Designing a minibinder against a bacteriophage protein from Mycobacteroides

The surface that the binder covered on this Mycobacteroides bacteriophage protein was made mostly of loops, with some strand and helix. It presented aromatic and aliphatic side chains among a number of charged ones, most of them acidic.

Target sequence: MGDCFQKIGDLDATAEEAPALAKSVRHWLVADGVVSGDLTDCLSIGLGHPPGQNWAAAVNAPDRTDGQWTALWTNGLHIEVGPMIYWDMEPDDPGCPQCGTQQRFDEFKGLDEWTRGLGLGVNDEYHCPICMRPSPVNEWLSSIGWGIGHLCLEFWNWPPLSEQFQTELIQRLSGHKILYLSGKL

Starting binder, 67 residues: RPPAEGDIYPFPVRVPRGADVDLGFVRDVQDRLKREHPDFDFDFDGPLRMRDSDDLTLLFRATRRPR

This is the structural model for those sequences.
Amino acid sequence: MGDCFQKIGDLDATAEEAPALAKSVRHWLVADGVVSGDLTDCLSIGLGHPPGQNWAAAVNAPDRTDGQWTALWTNGLHIEVGPMIYWDMEPDDPGCPQCGTQQRFDEFKGLDEWTRGLGLGVNDEYHCPICMRPSPVNEWLSSIGWGIGHLCLEFWNWPPLSEQFQTELIQRLSGHKILYLSGKL
Amino acid sequence: RPPAEGDIYPFPVRVPRGADVDLGFVRDVQDRLKREHPDFDFDFDGPLRMRDSDDLTLLFRATRRPR
């Protein structure tokens, strides 16, 4: 029995704007009572915000969701700032946005800067080895439901987040595109 | 070019098939990595399963600590 996660990754925030956006979103979520303002070890793997009294504002069908889940210890929000890849558990083969040619994920070089510790910007490009045209790495990754960016909200062991919450979050992120991922350990 | 403070390195940890993985397990791995690499912080980036493997990979981001 593993733990479950839901990630919301910002696809547009640059490295420069991500810290301020994270602070703004954290402030909003605490002020609305969606999460507690306290940072605790509620996630075991790092500090996070436990659910707040108004957690129901963020979830699907809150009138059908028993609040007992909030008593579990590993339920919380982590907000991560910094270069990262937004992914789920089973990568597929990314395709060239222009010619459609797929590359095996373990041979795909669009993430080499990341693997060398150099980071990736949301607008960084990768040249297709077949058609030789550049495209943003994020467009390659979108073909497999992945992305790169600098700001991610990770909800661990929360009930399903609502579409309404995701829409409000987009507004708080200045209308940025987001990627919603879910998975389990 | 030499690594610098603040550079982020992917750090995969392969977990054999059949291991009972939860956040507690991940914390134990993270704690071991911090002991083995005291100059680094490790943040858990999530699970990954490659198409050609039954093993689970726990991906961490390793960041060199400031002095």

The binder's helix lay against target Ile45, its second strand ran past target Trp87 and Met89, and its first strand reached target Trp114 and Thr115. All structures here were computed, and every outcome is a prediction from a modelled interface rather than a measurement. Each variant was made from the best design so far, called the template, and compared with it.

Variant 1. The Arg51Met form of the binder was predicted to grip the target about as tightly as the starting design, which remained the template. In a binder loop, Arg51 had formed salt bridges with target Asp92 and Asp93 while lying near the like charge of target Arg104. Methionine only grazed target Pro91, and binder Ile8 and Leu48 lost some packing. The salt bridges apparently offered little net benefit.

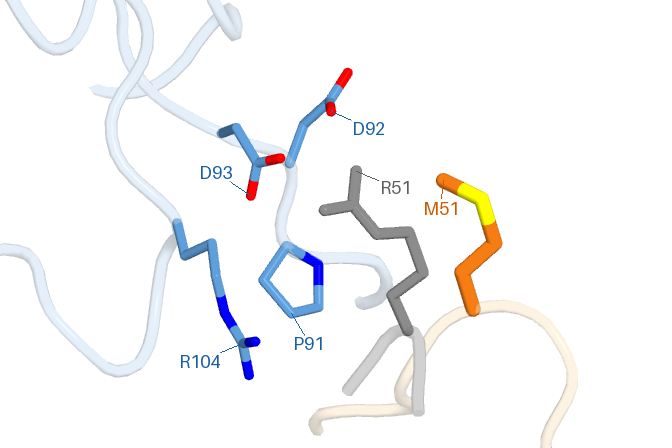
Arg51Met beside target Pro91, Asp92, Asp93 and Arg104, with the old side chain in gray, the new one in orange and target residues in blue. Only one of the repeated predictions is pictured each time, with dashes for its possible hydrogen bonds; only those that persist from model to model count as bonds in the text.

Variant 2. Set against the template, Ile8Glu/Leu48Lys was predicted to underperform it by a wide margin. On the binder's first two strands, Ile8 had rested against target Pro83 and Trp114, and Leu48 against target Pro91 and Trp146. The variant could not be placed reliably on the target. Charges probably suited these nonpolar patches poorly, though either replacement could have been responsible.

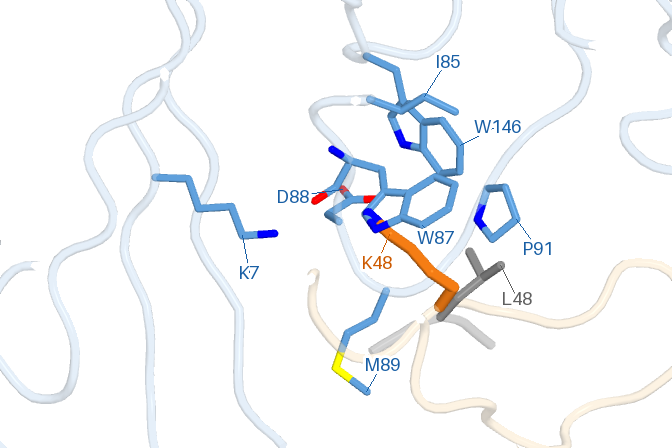
Leu48Lys laid onto the earlier design's pose, near target Trp87, Met89, Pro91 and Trp146.

Variant 3. The Met50Phe/Leu59Met variant showed better predicted binding and became the template. Both positions kept their partners: target Pro91 and Phe105 for loop residue 50, and target Trp87 for residue 59 on the third strand. Binder Asp45 gained a backbone hydrogen bond to that tryptophan and binder Leu48 settled against it, while binder Arg61 lost some packing. An aromatic ring may fit well beside proline and phenylalanine, but neither replacement was tested alone.

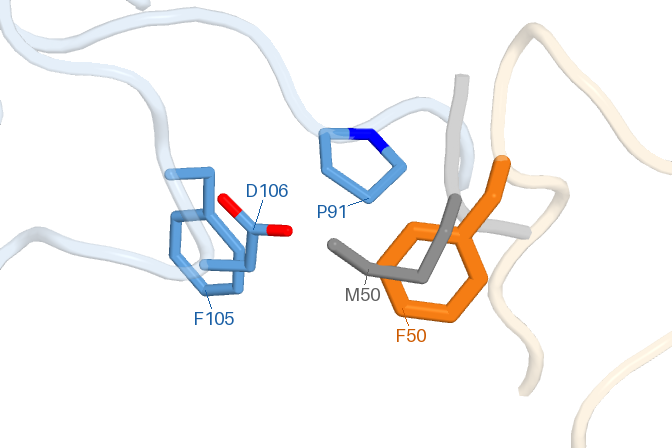
Met50Phe with target Pro91, Phe105 and Asp106.

Variant 4. Gly24His was expected to improve binding, and it was carried forward. In the binder's helix, glycine had scarcely reached target Ser44. Histidine formed a hydrogen bond with that serine and leaned against target Trp73. Its ring can both pack and make polar contacts, which probably suited a site offering a hydroxyl group beside an aromatic surface.

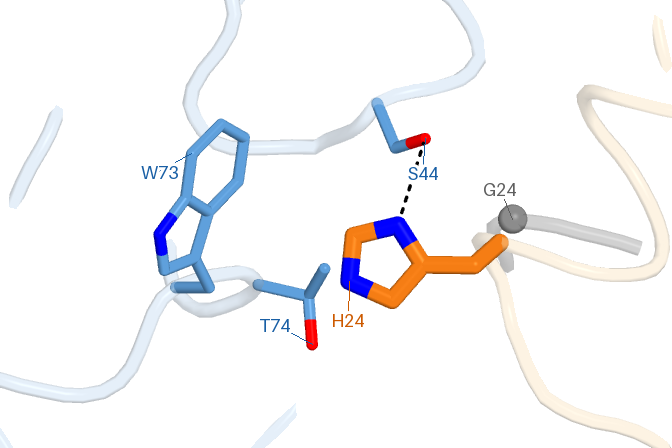
Gly24His with target Ser44, Trp73 and Thr74.

Variant 5. The Asp20Glu/Arg51Pro form was predicted to hold the target about as tightly as the template and was not kept. Either acid at binder loop position 20 only brushed target Met1. Proline gave up the salt bridges to target Asp92 and Asp93 for a faint contact with target Pro91, again suggesting that those bridges were dispensable. A bridge from binder Asp7 to target Arg116 also disappeared.

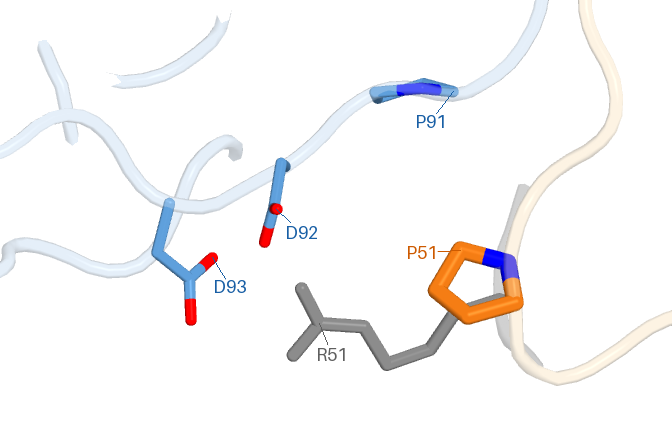
Arg51Pro with target Pro91, Asp92 and Asp93.

Variant 6. In the computed comparison, Val26Thr/Met59Arg fell far below the template. Val26 on the binder's helix had contacted target Ile45 and Leu185, and binder Met59 had lain against target Trp87. No dependable model of the new complex emerged. Adding a hydroxyl to one nonpolar contact and a charge to another plausibly made them costlier to bury, but the two effects could not be separated.

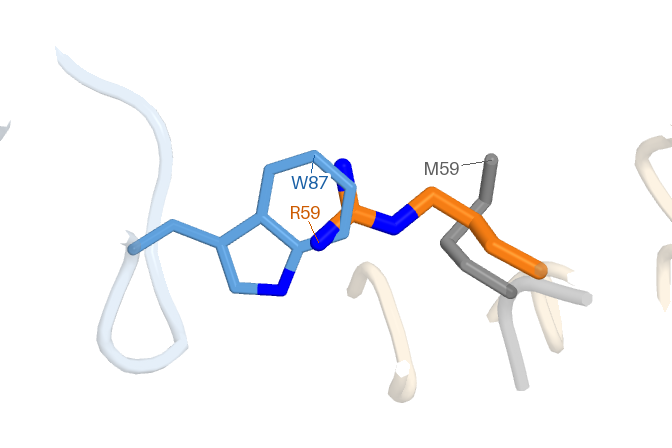
Met59Arg laid onto the earlier design's pose, beside target Trp87.

Variant 7. The Leu23Arg/Arg51Asn variant showed much poorer predicted binding, and its position on the target was uncertain. Leu23 in the binder's helix had nestled among target Ile45, Trp156 and Leu185, with a backbone hydrogen bond to target Asp3. Binder Arg51 had already given up its salt bridges in other variants without evident cost, so the likelier cause was a long, charged arginine in leucine's hydrophobic site.

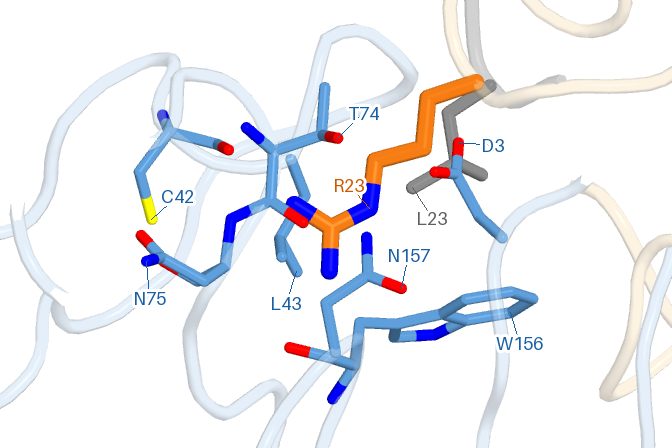
Leu23Arg laid onto the earlier design's pose, near target Asp3, Leu43, Thr74 and Trp156.

Variant 8. Val26Lys/Gly46Asp was expected to weaken binding severely and gave no trustworthy bound arrangement. Lysine put a charge where binder Val26 had met target Ile45 and Leu185. Aspartate added bulk and charge to the second strand, where binder Gly46 had just reached target Trp87. Both polar replacements of Val26 had thus accompanied large losses, though each came with a second change.

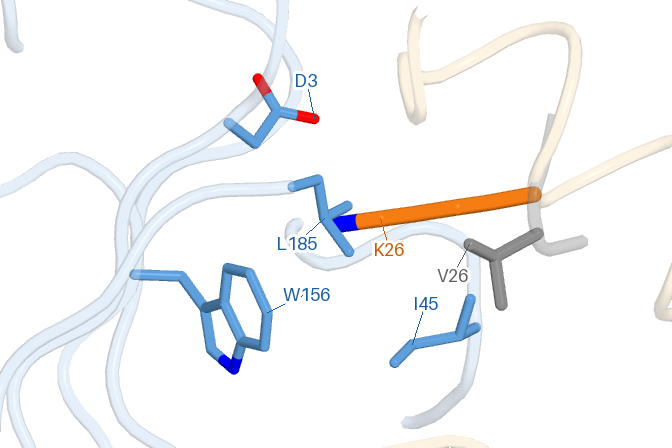
Val26Lys laid onto the earlier design's pose, near target Asp3, Ile45, Trp156 and Leu185.

Variant 9. The Asp45Glu/Met59Glu form was predicted to grip the target far less tightly. Both original strand residues had touched target Trp87, and binder Asp45 had also made a backbone hydrogen bond to it. The new contacts could not be modelled with confidence. Two glutamates around one tryptophan may have repelled each other while depriving the ring of a nonpolar partner.

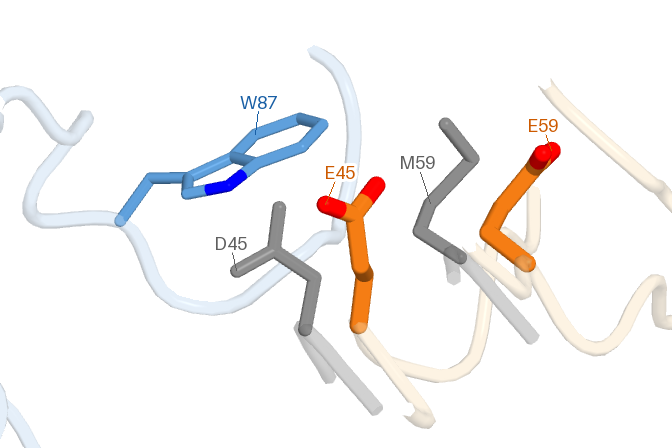
Asp45Glu/Met59Glu with target Trp87.

Variant 10. Against the template, Pro47Phe/Arg61His was computed to underperform badly. Pro47 on the binder's second strand had fitted against target Phe5, Met89 and Leu185; phenylalanine kept the latter two but exchanged Phe5 for target Trp156. On the third strand, histidine lost arginine's salt bridge to target Glu80 and found no lasting partner. Binder Phe44 and Asp45 also lost packing, so the larger ring may have disturbed its strand, although the missing bridge could also have mattered.

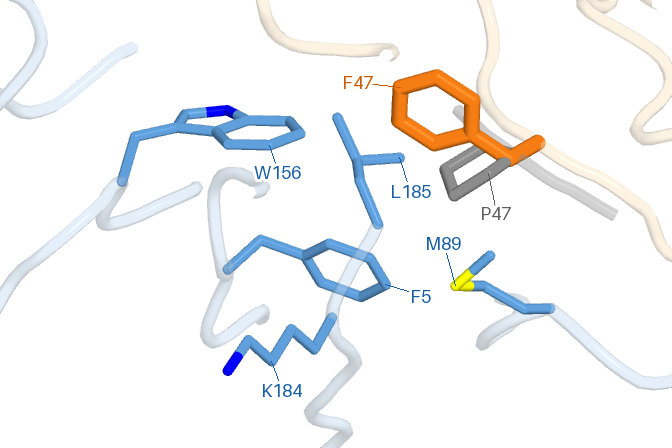
Pro47Phe with target Phe5, Met89, Trp156 and Leu185.

Variant 11. The Pro10Met/Asp20Gly variant showed essentially unchanged predicted binding, and the template stood. Pro10 on the binder's first strand had only skimmed target Thr115, whereas methionine lay against target Trp87, Leu111 and Thr115. Glycine lost the faint contact with target Met1. The added packing may have been offset nearby, where binder Asp7 and Ile8 lost contacts with target Arg116.

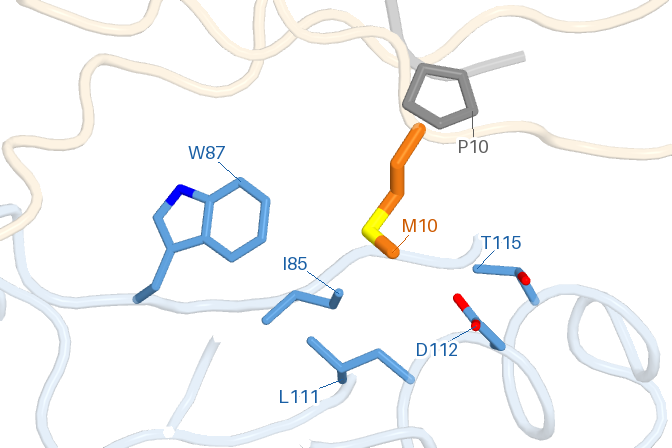
Pro10Met with target Ile85, Trp87, Leu111 and Thr115.

Variant 12. Arg1Phe/Asp22Ser was expected to leave binding much as it was, so it was not adopted. Both binder loop residues had sat near like charges, Arg1 by target Arg116 and Asp22 by target Asp3. Phenylalanine made no stable contact, and serine lightly touched target Asp3 and Leu185. The repulsions were probably weak, as they often are where water screens charges.

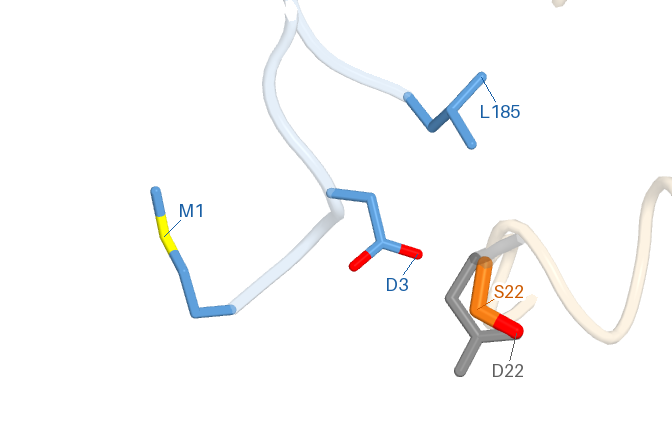
Asp22Ser with target Met1, Asp3 and Leu185.

Variant 13. The Asp22Ile/Arg49Leu form was predicted to hold the target less tightly. Isoleucine removed the like charge near target Asp3 but made only glancing contacts with the target's first three residues and Leu185. Binder loop residue 49 kept its backbone hydrogen bond with target Met89. The bridge from binder Asp7 to target Arg116 was lost, but neutral variants had lost it too, so the contacts did not explain the decline.

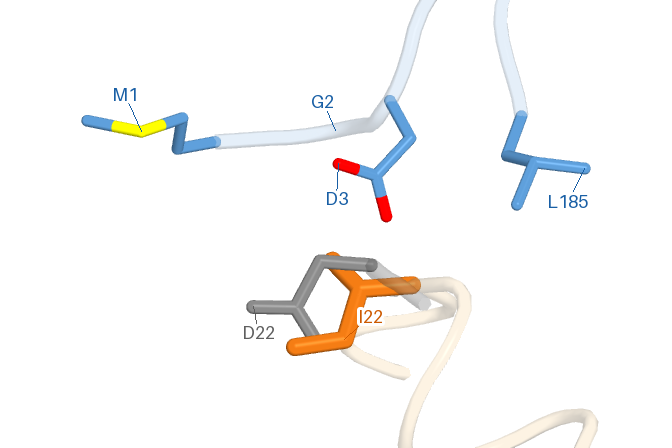
Asp22Ile with target Met1, Gly2, Asp3 and Leu185.

Variant 14. Compared with the template, Glu5Asp was predicted roughly to match it and was not retained. Neither acid had a persistent target partner at this binder loop position, which probably explained the indifference. Elsewhere, binder Arg1 gained contact with target Leu118, and binder Asp7 again lost its salt bridge.

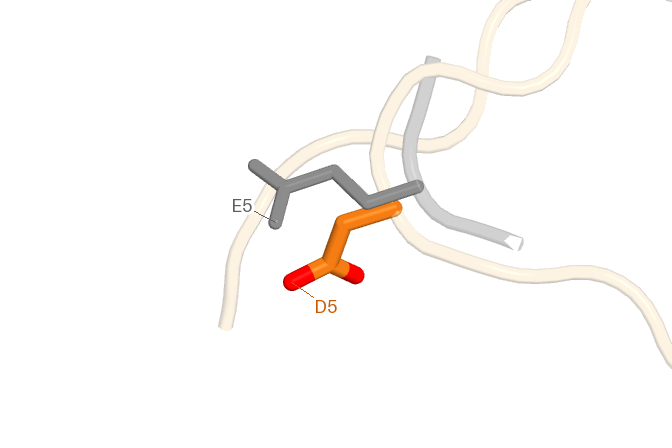
Glu5Asp, with no target residue close enough to be drawn.

Variant 15. The Pro10Tyr/Arg51Gln variant showed about the same modelled binding, leaving the template in place. Tyrosine spread over target Ile85, Trp87 and Thr115, well beyond proline's reach, while glutamine traded arginine's salt bridges for slight contacts with target Pro91 and Asp92. Binder Ile8 gained a backbone hydrogen bond with target Thr115 but left target Arg116 and Gly117. As in variant 11, more packing at position 10 came with no net gain.

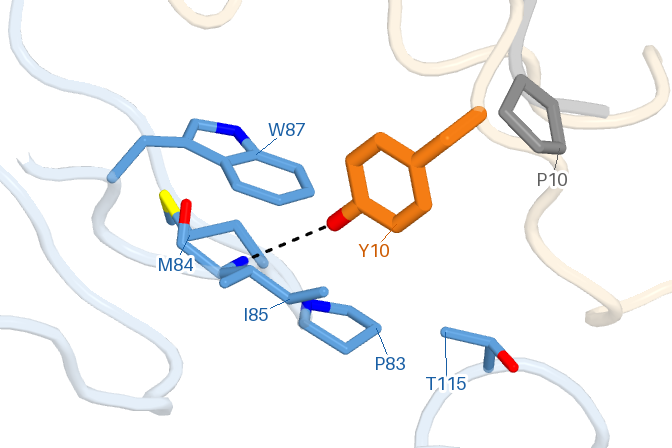
Pro10Tyr with target Pro83, Met84, Ile85, Trp87 and Thr115.

Variant 16. Asp20Glu/Asp45Met was expected to improve binding, and this variant became the template. Where binder Asp20 had hardly met target Met1, glutamate lay against it, hydrogen-bonded to the backbone of target Gly2 and formed a salt bridge with target Lys184. Binder Met45 kept aspartate's contacts with target Trp87 and added a backbone hydrogen bond to target Lys7. The binder's first strand also gained backbone bonds to target Thr115 and Gly117. Asp20Glu had made none of its new contacts in variant 5, so an uncharged partner for the tryptophan may have mattered, but neither replacement was isolated.

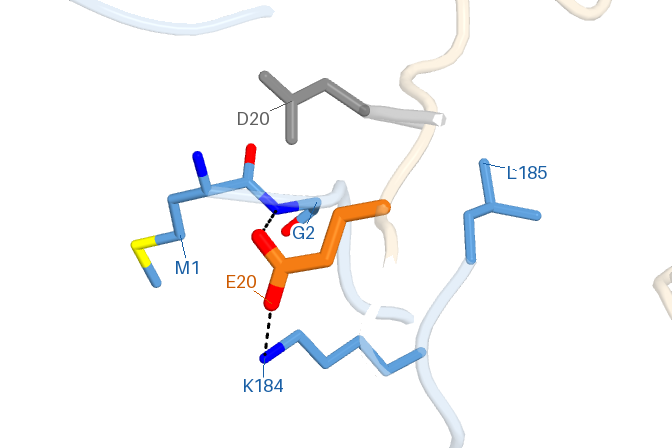
Asp20Glu with target Met1, Gly2, Lys184 and Leu185, the old binder laid onto the new pose.

Variant 17. The His24Phe form was predicted to grip the target less tightly and was set aside. Histidine had hydrogen-bonded to target Ser44 and touched target Thr74. Phenylalanine contacted both, as well as target Trp73, but its ring could not make the hydrogen bond. The first strand's new backbone bonds also disappeared. With variant 4, this suggested that histidine's polar contact mattered more than bulk alone.

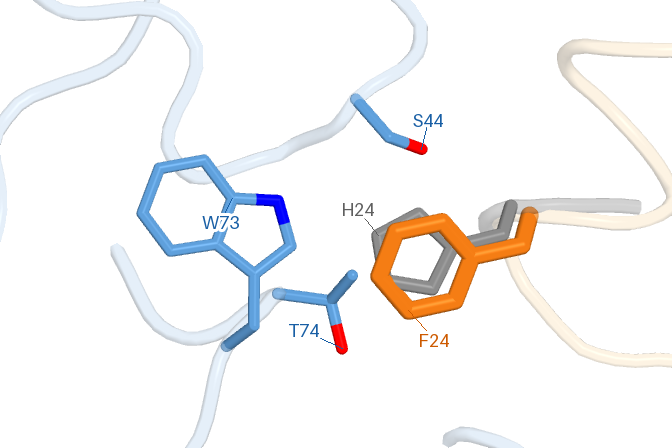
His24Phe with target Ser44, Trp73 and Thr74.

The best design overall was variant 16, which carried Asp20Glu/Gly24His/Asp45Met/Met50Phe/Leu59Met. Its interface was modelled with confidence, and its predicted binding was far better than that of the starting design.

Final binder: RPPAEGDIYPFPVRVPRGAEVDLHFVRDVQDRLKREHPDFDFDFMGPLRFRDSDDLTLMFRATRRPR

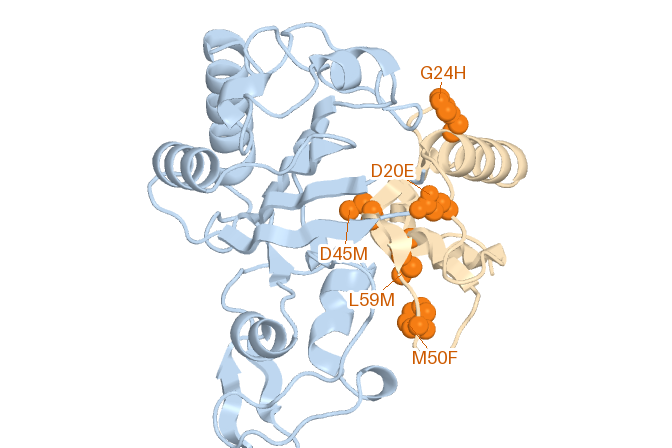
The whole final complex, with the target in pale blue, the binder in pale orange and side chains that differ from the start as orange spheres.

Taken together, the predictions favored a hydrophobic core with specific polar contacts around it. Binder Leu23, Val26, Phe44 and Pro47 covered the patch formed by target Phe5, Ile45, Trp156 and Leu185. Binder Met45, Leu48 and Met59 supplied nonpolar partners for target Trp87, and binder Phe50 set an aromatic ring against target Pro91 and Phe105. Among the polar contacts, the clearest preference was for a hydrogen-bonding histidine at binder position 24, facing target Ser44. Support for a glutamate at binder position 20, reaching target Lys184, was less direct.

The predictions were largely indifferent to replacements at binder positions 1, 5 and 10, and to losing the salt bridges at 51. Although the evidence came from paired replacements, they favored keeping binder Pro47 and Arg61, and avoiding charged side chains at binder positions 8, 23, 26, 48 and 59.